# Editing a nanobody against a Micromonospora flavin reductase

The starting design is a 122-residue nanobody that sits mainly against a helical surface of its target, a flavin reductase from Micromonospora. Every structure and effect described here is computed, and none comes from measurement.

Target sequence: MPRPHPGSTHVYSRPAWRCRTCGAPWPCQPAKLRLLGEYKKDRLALSMYLGTLLDVAVSEVPADSGENLLERFVSWARPPRRPRY

Starting design: QVQLVESGGGLVQAGGSLRLSCAASGFTLRFPTMAWFRRAPGKEREFVAAILRALDYTFYTDSVKGRFTISRDHAKNTVSLQMNSLRPEDTAVYYCAAIVLDLETDEPVTYWGQGTRVTVSA

The predicted pose of the binder on its target:
């Protein structure tokens, strides 16, 4: 019996870029939480992965959506710039 | 067919600078995220810097932040890494990479150059 992969929920659809589970614009909050958990030790890898998705999404999400796609896809996941001073 | 060719490596004294270049060809539809990785002797390949297609957004590993600058020349279809204030710990083979989403599998695929050696002497 094949088991579902834990990361198979709240995945994006193309070309609409909506969550296949909940229908919200992707990444939905559950997708963000899953990705932050999966990449908690390597947030630069998460940023690179999200960047590859953004590279596709910029040609598919309508330009008149009013969204900042960099913020939607990537900026929420960047490692915090922590002061060490 | 994707081809990535690095150049600009060499020997430099600590505190010095080098500029690496990567000529990219064979991308037909989308100009992808470009990145630099490095492999020091006895270590695994590690991320150095990336530049996204969208808005030329850049990000860096912490150990190079403020010293290295990734940039793209859209006219020449090249990506560069300006490396300043070099340290012996920066000694590695540097690889250019292109990271594209495979639209059939929805997974990232990485294309690699052959690498260019950087040696930073104390």
């Amino acid at each position: 019996m094949p088991r579902p992969h834990p990361g198979s929920t709240h995945v994006y659809s193309r070309p609409a870029w909506r969550c296949r589970t909940c229908g919200a614009p992707w990444p939905c909050q559950p997708a963000k939480l899953r990705l932050l958990g999966e990449y908690k030790k390597d947030r630069l890898a998460l940023s690179m992965y999200l960047g590859t998705l953004l590279d596709v999404a910029v040609s598919e999400v309508p330009a008149d959506s009013g969204e900042n796609l960099l913020e939607r896809f990537v900026s929420w996941a960047r490692p915090p710039r922590r002061p060490r001073y | 067919q994707v081809q990535l060719v690095e150049s600009g490596g060499g020997l430099v004294q600590a505190g010095g600078s080098l500029r690496l270049s990567c000529a990219a060809s064979g991308f037909t539809l989308r100009f992808p995220t470009m990145a630099w990785f490095r492999r020091a002797p006895g270590k695994e390949r590690e991320f150095v810097a990336a530049i996204l297609r969208a808005l030329d957004y850049t990000f860096y590993t912490d150990s190079v932040k403020g010293r290295f600058t990734i940039s793209r020349d859209h006219a020449k279809n090249t990506v560069s890494l300006q490396m300043n204030s070099l340290r012996p710990e920066d000694t590695a083979v540097y690889y250019c990479a292109a990271i594209v989403l495979d639209l059939e599998t929805d997974e990232p695929v990485t294309y690699w150059g052959q690498g260019t050696r950087v040696t930073v002497s104390a």

Residues are numbered sequentially along each chain, not by an antibody scheme.

Most contacts fall on the target's helical stretch from L44 to V56. At one end, the binder's framework residues F37 and F47, along with F59 of CDR2, gather around target M48. Farther along, T33 of CDR1 and R53 of CDR2 meet target D55, while L55 and Y57 of CDR2 reach across to target L70. CDR3 covers target Y49, T52, L53 and V56, plus the loop residue Y12.

Each round makes one edit to the running best and is compared with it.

## Round 1: T to I at position 33

Binder T33, in CDR1, forms a hydrogen bond with target D55. Isoleucine keeps the branched shape but has no hydroxyl. The predicted effect is strongly positive, and I33 is carried forward.

The new side chain rests against target M48, G51 and T52. Target D55 now forms a salt bridge with binder R53 and touches binder P32, and binder L101 picks up target Y49. Meanwhile, binder F37, L55 and F59 lose contact with target M48, L70 and L44, respectively. A likely explanation is that a nonpolar group fills the space over G51, which has no side chain, while D55 finds a charged partner.

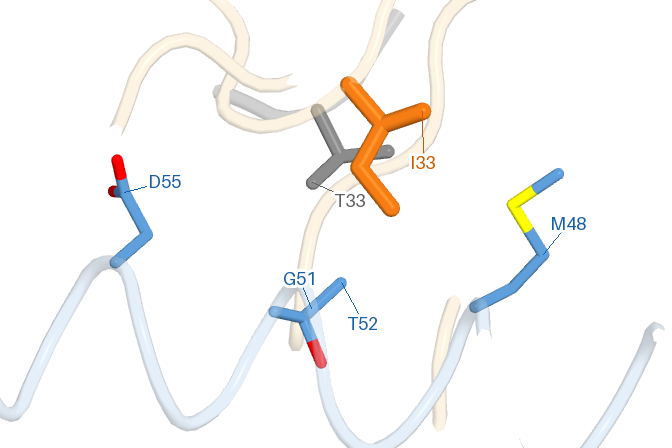
T to I at position 33, with the old side chain in gray, the new one in orange, and target M48, G51, T52 and D55 in blue. Throughout, dashed lines are the polar contacts of just the one model drawn; only those that persist from model to model count as bonds in the text.

## Round 2: D to N at position 106

In the running best, D106 of CDR3 lies against target Y12 and Y49 and hydrogen-bonds to both. Asparagine is its neutral counterpart. The calculation disfavors the edit, so D106 stays.

N106 retains only the hydrogen bond to target Y12. A carboxylate can accept hydrogen bonds on both oxygens, which probably suits a pair of tyrosine hydroxyls better than an amide does.

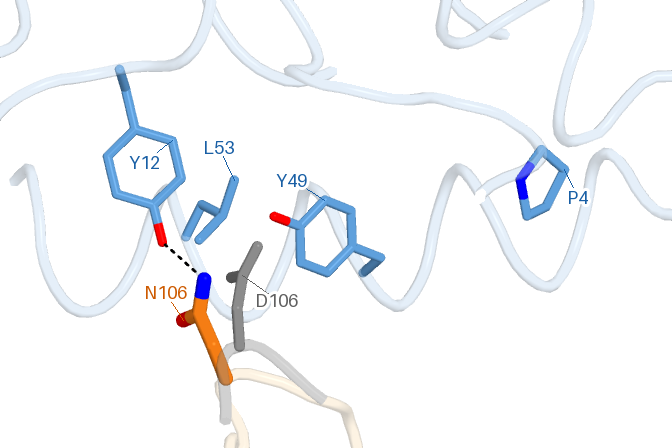
D to N at position 106, with target P4, Y12, Y49 and L53.

## Round 3: Y to I at position 57

Y57 of CDR2 touches target L70 and hydrogen-bonds to target R78. With isoleucine in its place, the predicted effect is negative, and the edit is dropped.

I57 still touches target L70, but the bond to R78 is gone. That is the visible difference, though one substitution cannot separate its cost from the change in side-chain shape and polarity.

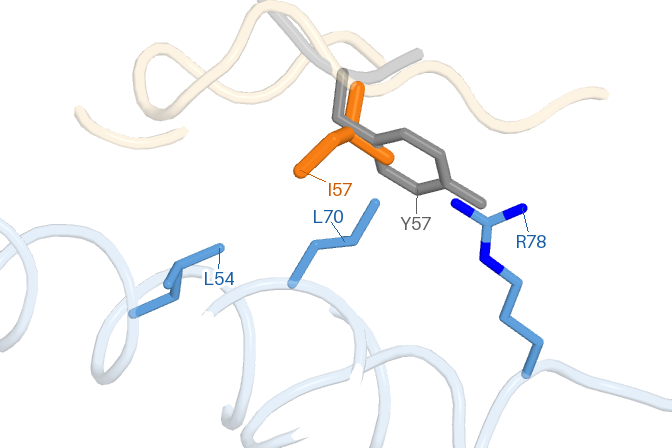
Y to I at position 57, beside target L54, L70 and R78.

## Round 4: L to R at position 103

L103 of CDR3 only grazes target R14 and V56. Arginine adds length and a positive charge. This edit is strongly disfavored by the calculation, and L103 remains.

R103 finds no stable partner. Binder D106 also loses its packing against target Y12 and Y49 and its hydrogen bond to Y49. Repulsion from target R14 may be unsettling the loop, letting a peripheral residue disturb more important contacts.

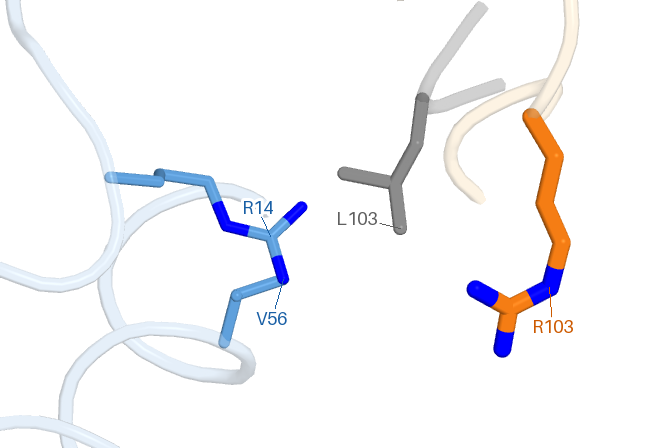
L to R at position 103, with target R14 and V56.

## Round 5: I to W at position 33

Binder I33 covers target M48, G51 and T52, and tryptophan is considerably larger. The predicted effect is about neutral, leaving I33 in place.

W33 keeps target M48 and G51, gives up T52, and adds a hydrogen bond to the M48 backbone. The site appears to accept largely nonpolar side chains of quite different sizes, with no net reward for extra bulk.

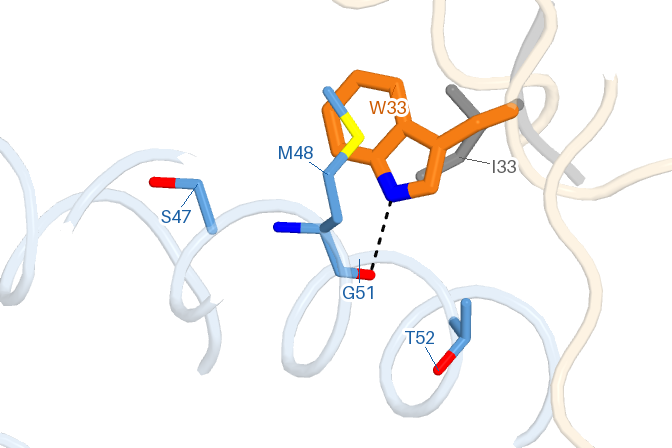
I to W at position 33, alongside target S47, M48, G51 and T52.

## Round 6: R to Y at position 53

R53 of CDR2 makes the salt bridge to target D55, and tyrosine replaces its charge with an aromatic ring. The calculation disfavors this, so R53 is retained.

Y53 has no lasting target contact, and the nanobody shifts position. Binder L103 settles against target V56, but binder A54, L101 and D106 lose their packing with target L54, Y49 and Y12, respectively. The charge pair plausibly helps hold the whole binder in register.

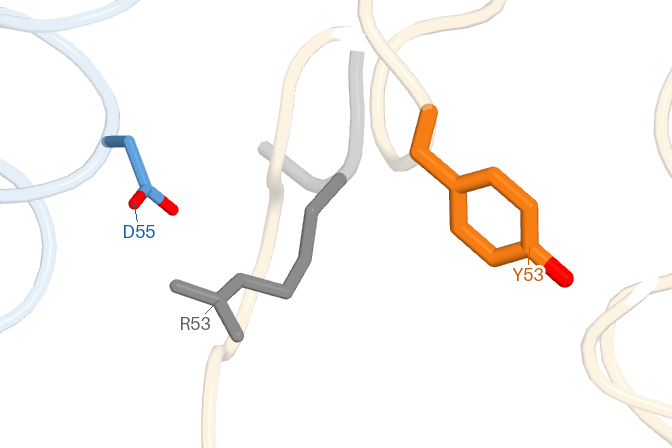
R to Y at position 53, with target D55.

## Round 7: L to Y at position 101

L101 of CDR3 sits against target Y49 and T52. For tyrosine here, the predicted effect is negative, and the running best keeps leucine.

Y101 touches the same residues, so the differences lie elsewhere. Binder F59 gains target L44, while binder I33, D106 and P108 lose packing with target G51, Y12 and Y49, respectively. The larger ring may fit only by displacing its neighbors.

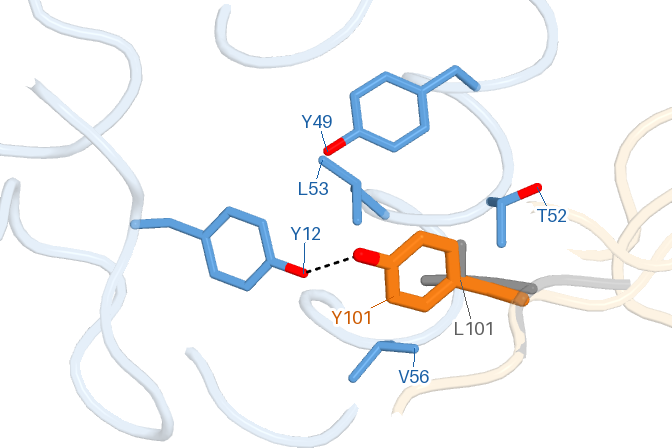
L to Y at position 101, among target Y12, Y49, T52, L53 and V56.

## Round 8: I to Q at position 99

I99 of CDR3 contacts target M48 in the running best. Glutamine is more flexible and ends in a polar amide. The predicted effect is strongly negative, so I99 stays.

Q99 reaches both M48 and T52 of the target, so contacts alone do not explain the result. One possibility is that the amide gives up water without finding a hydrogen-bond partner in return.

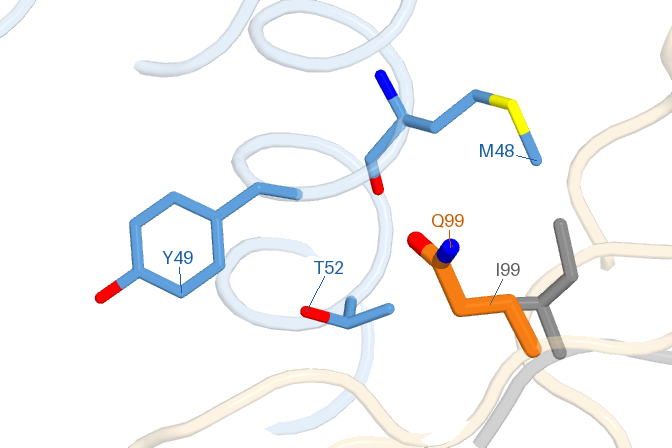
I to Q at position 99, with target M48, Y49 and T52.

## Round 9: P to I at position 108

P108 of CDR3 leans on target Y49. Isoleucine replaces its compact ring with a branched side chain. The edit is favored by the calculation, and I108 joins I33 in the running best.

I108 keeps target Y49 and also reaches M48. The gain probably comes from covering more of this hydrophobic patch, although removing proline's backbone restraint could contribute.

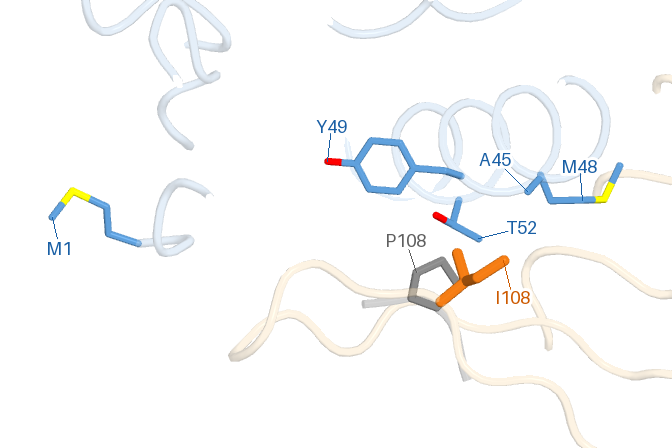
P to I at position 108, with target A45, M48, Y49 and T52 among the residues drawn.

## Round 10: I to F at position 99

Binder I99 now shares target M48 with binder I108. Phenylalanine keeps the position nonpolar but enlarges it. The calculation disfavors the edit, and it is set aside.

F99 still touches target M48, and binder L101 gains target L53, but binder I108 loses M48. The ring may crowd its neighbor away. Together with the glutamine result, this suggests that position 99 needs both nonpolar character and moderate size.

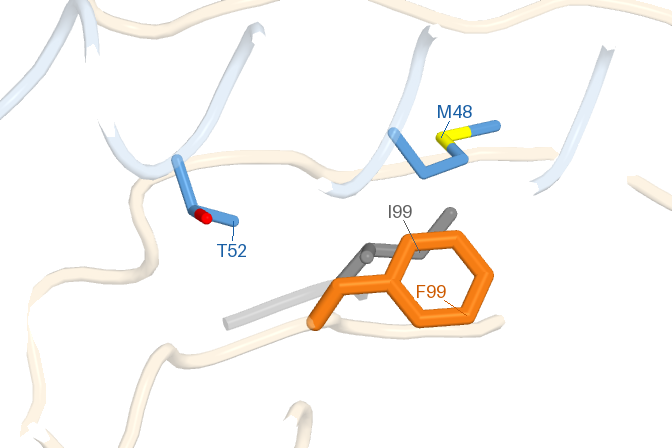
I to F at position 99, next to target M48 and T52.

## Round 11: P to A at position 32

P32 of CDR1 touches target T52 and D55. Changing it to the smaller, less rigid alanine leaves the prediction essentially unchanged, and P32 is kept.

A32 makes the same contacts, although binder I108 loses target M48. The proline ring seems dispensable here.

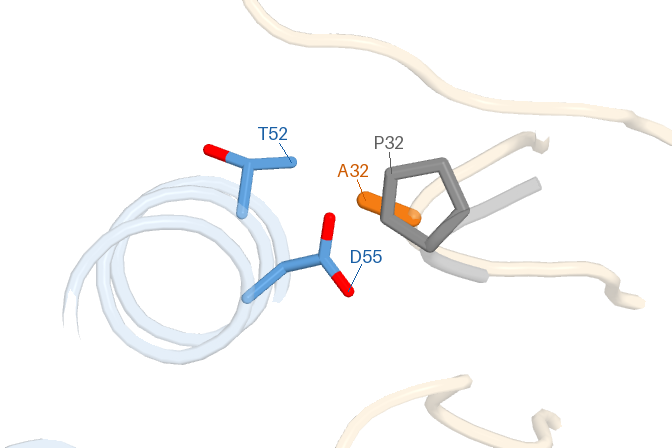
P to A at position 32, with target T52 and D55.

## Round 12: L to V at position 55

Binder L55, in CDR2, just brushes target L70. Valine is one carbon smaller. The calculation shows no clear preference, so leucine stays.

V55 rests against target L54 and L70, and binder A54 gains target D55. These additions bring no predicted benefit, perhaps because this edge of the interface contributes little.

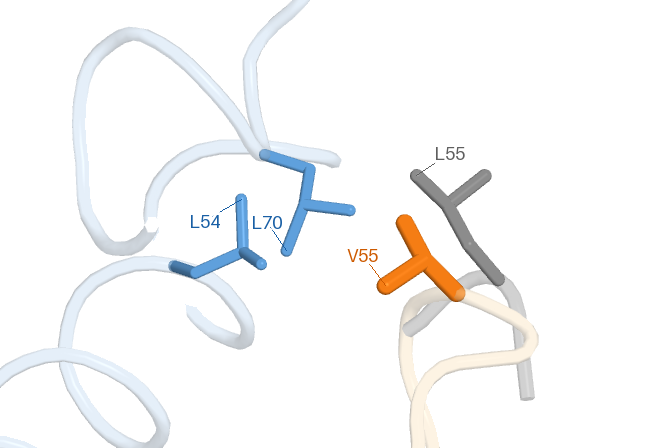
L to V at position 55, beside target L54 and L70.

## Round 13: L to R at position 101

Binder L101, still against target Y49 and T52, is exchanged for a long, charged arginine. The predicted effect is large and negative, and the edit is discarded.

R101 keeps only target T52. Binder P32 loses that same threonine, and binder D106 loses both its hydrogen bond and its packing with target Y12. As with tyrosine, a larger and more polar residue seems to disrupt the arrangement around the target's tyrosines, and charge may add to the cost.

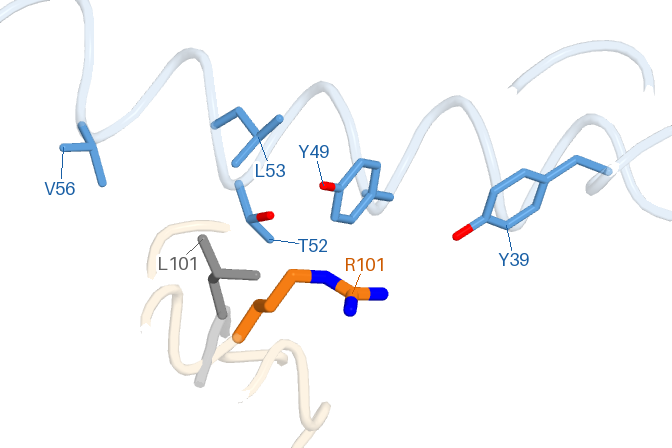
L to R at position 101, with target Y39, Y49, T52, L53 and V56.

## Round 14: F to L at position 59

F59 of CDR2 lies over target S47 and M48. Leucine is smaller but still hydrophobic. The edit comes out roughly neutral in the calculation, and F59 remains.

L59 makes only glancing contact with target M48, and binder P32 loses target T52. Close aromatic packing at position 59 appears to be optional.

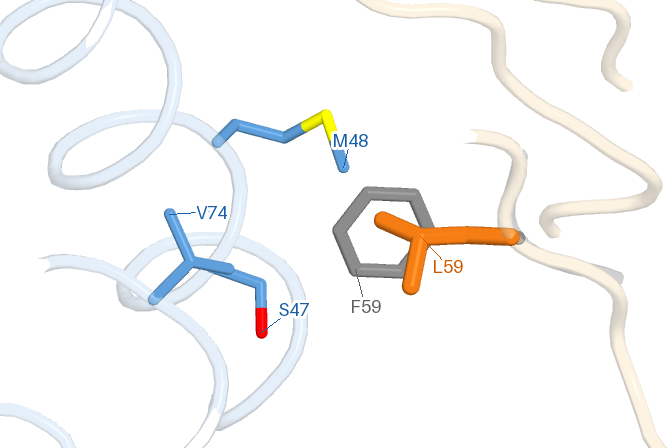
F to L at position 59, with target S47, M48 and V74.

## Round 15: L to W at position 55

Binder L55 has only its faint contact with target L70, and tryptophan offers a much broader surface. The calculation neither favors nor disfavors it, so the running best is unchanged.

W55 spreads over target L54, V58, L69 and L70, and binder F59 gains target V74. Since valine, leucine and tryptophan all fare alike, added contact here seems a poor guide to predicted affinity.

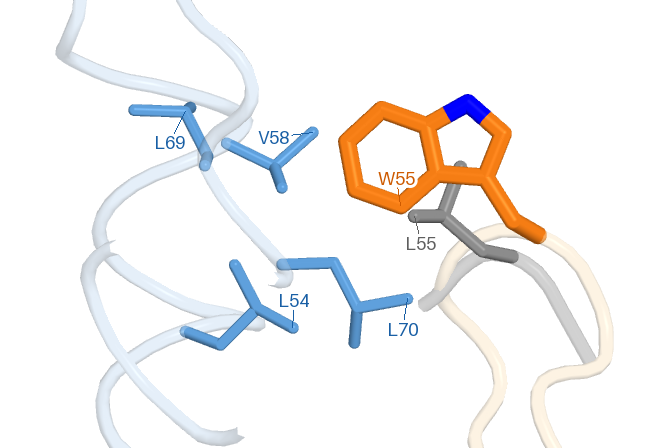
L to W at position 55, alongside target L54, V58, L69 and L70.

## Round 16: Y to T at position 57

Binder Y57 still touches target L70 and hydrogen-bonds to target R78. Threonine carries a hydroxyl on a much shorter side chain. The predicted effect is close to neutral, and Y57 is retained.

T57 keeps target L70 but loses R78, just as isoleucine does, and binder F59 loses target M48. The missing hydrogen bond is therefore unlikely to explain round 3 by itself. The site may prefer some polarity, but the contacts do not settle this, and the two edits are made on backgrounds that differ at position 108.

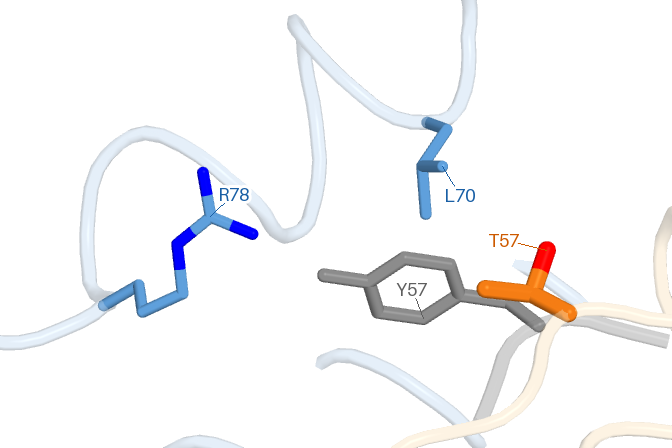
Y to T at position 57, with target L70 and R78.

## The final design

The overall best carries two edits, T to I at position 33 and P to I at position 108. The calculation strongly favors it over the start, with moderate confidence in the predicted interface.

Final sequence: QVQLVESGGGLVQAGGSLRLSCAASGFTLRFPIMAWFRRAPGKEREFVAAILRALDYTFYTDSVKGRFTISRDHAKNTVSLQMNSLRPEDTAVYYCAAIVLDLETDEIVTYWGQGTRVTVSA

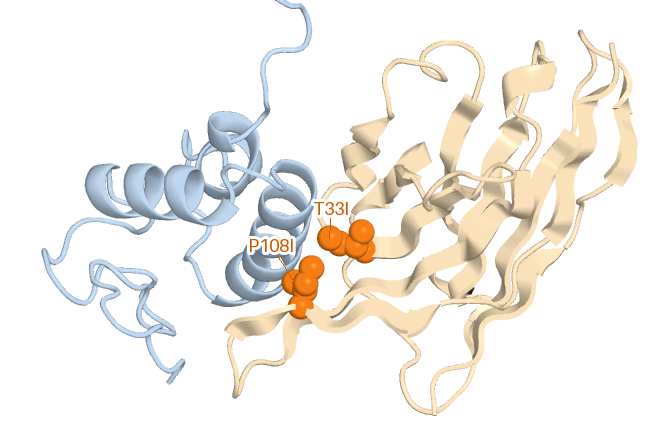
The final complex, with the target in pale blue, the binder in pale orange, and the edited side chains I33 and I108 as orange spheres.

## What this target wants from a binder

The predictions favor nonpolar cover over target M48, Y49, G51 and T52, supplied by isoleucines at binder positions 33, 99 and 108 and leucine at 101. Position 33 also accepts tryptophan, whereas 99 and 101 prefer their medium-sized aliphatic residues to the aromatic and polar replacements tried.

Around that patch, they favor two charged binder residues: R53 paired with target D55, and D106 bridging target Y12 and Y49. Binder positions 32, 55 and 59 tolerate the substitutions tried without gaining from them, and 57 accepts tyrosine or threonine more readily than isoleucine.

The largest predicted penalties come from glutamine at binder position 99 and arginine at 101 or 103. The predictions also argue against aromatic bulk at 99 or 101, and against removing the charge at 53 or 106.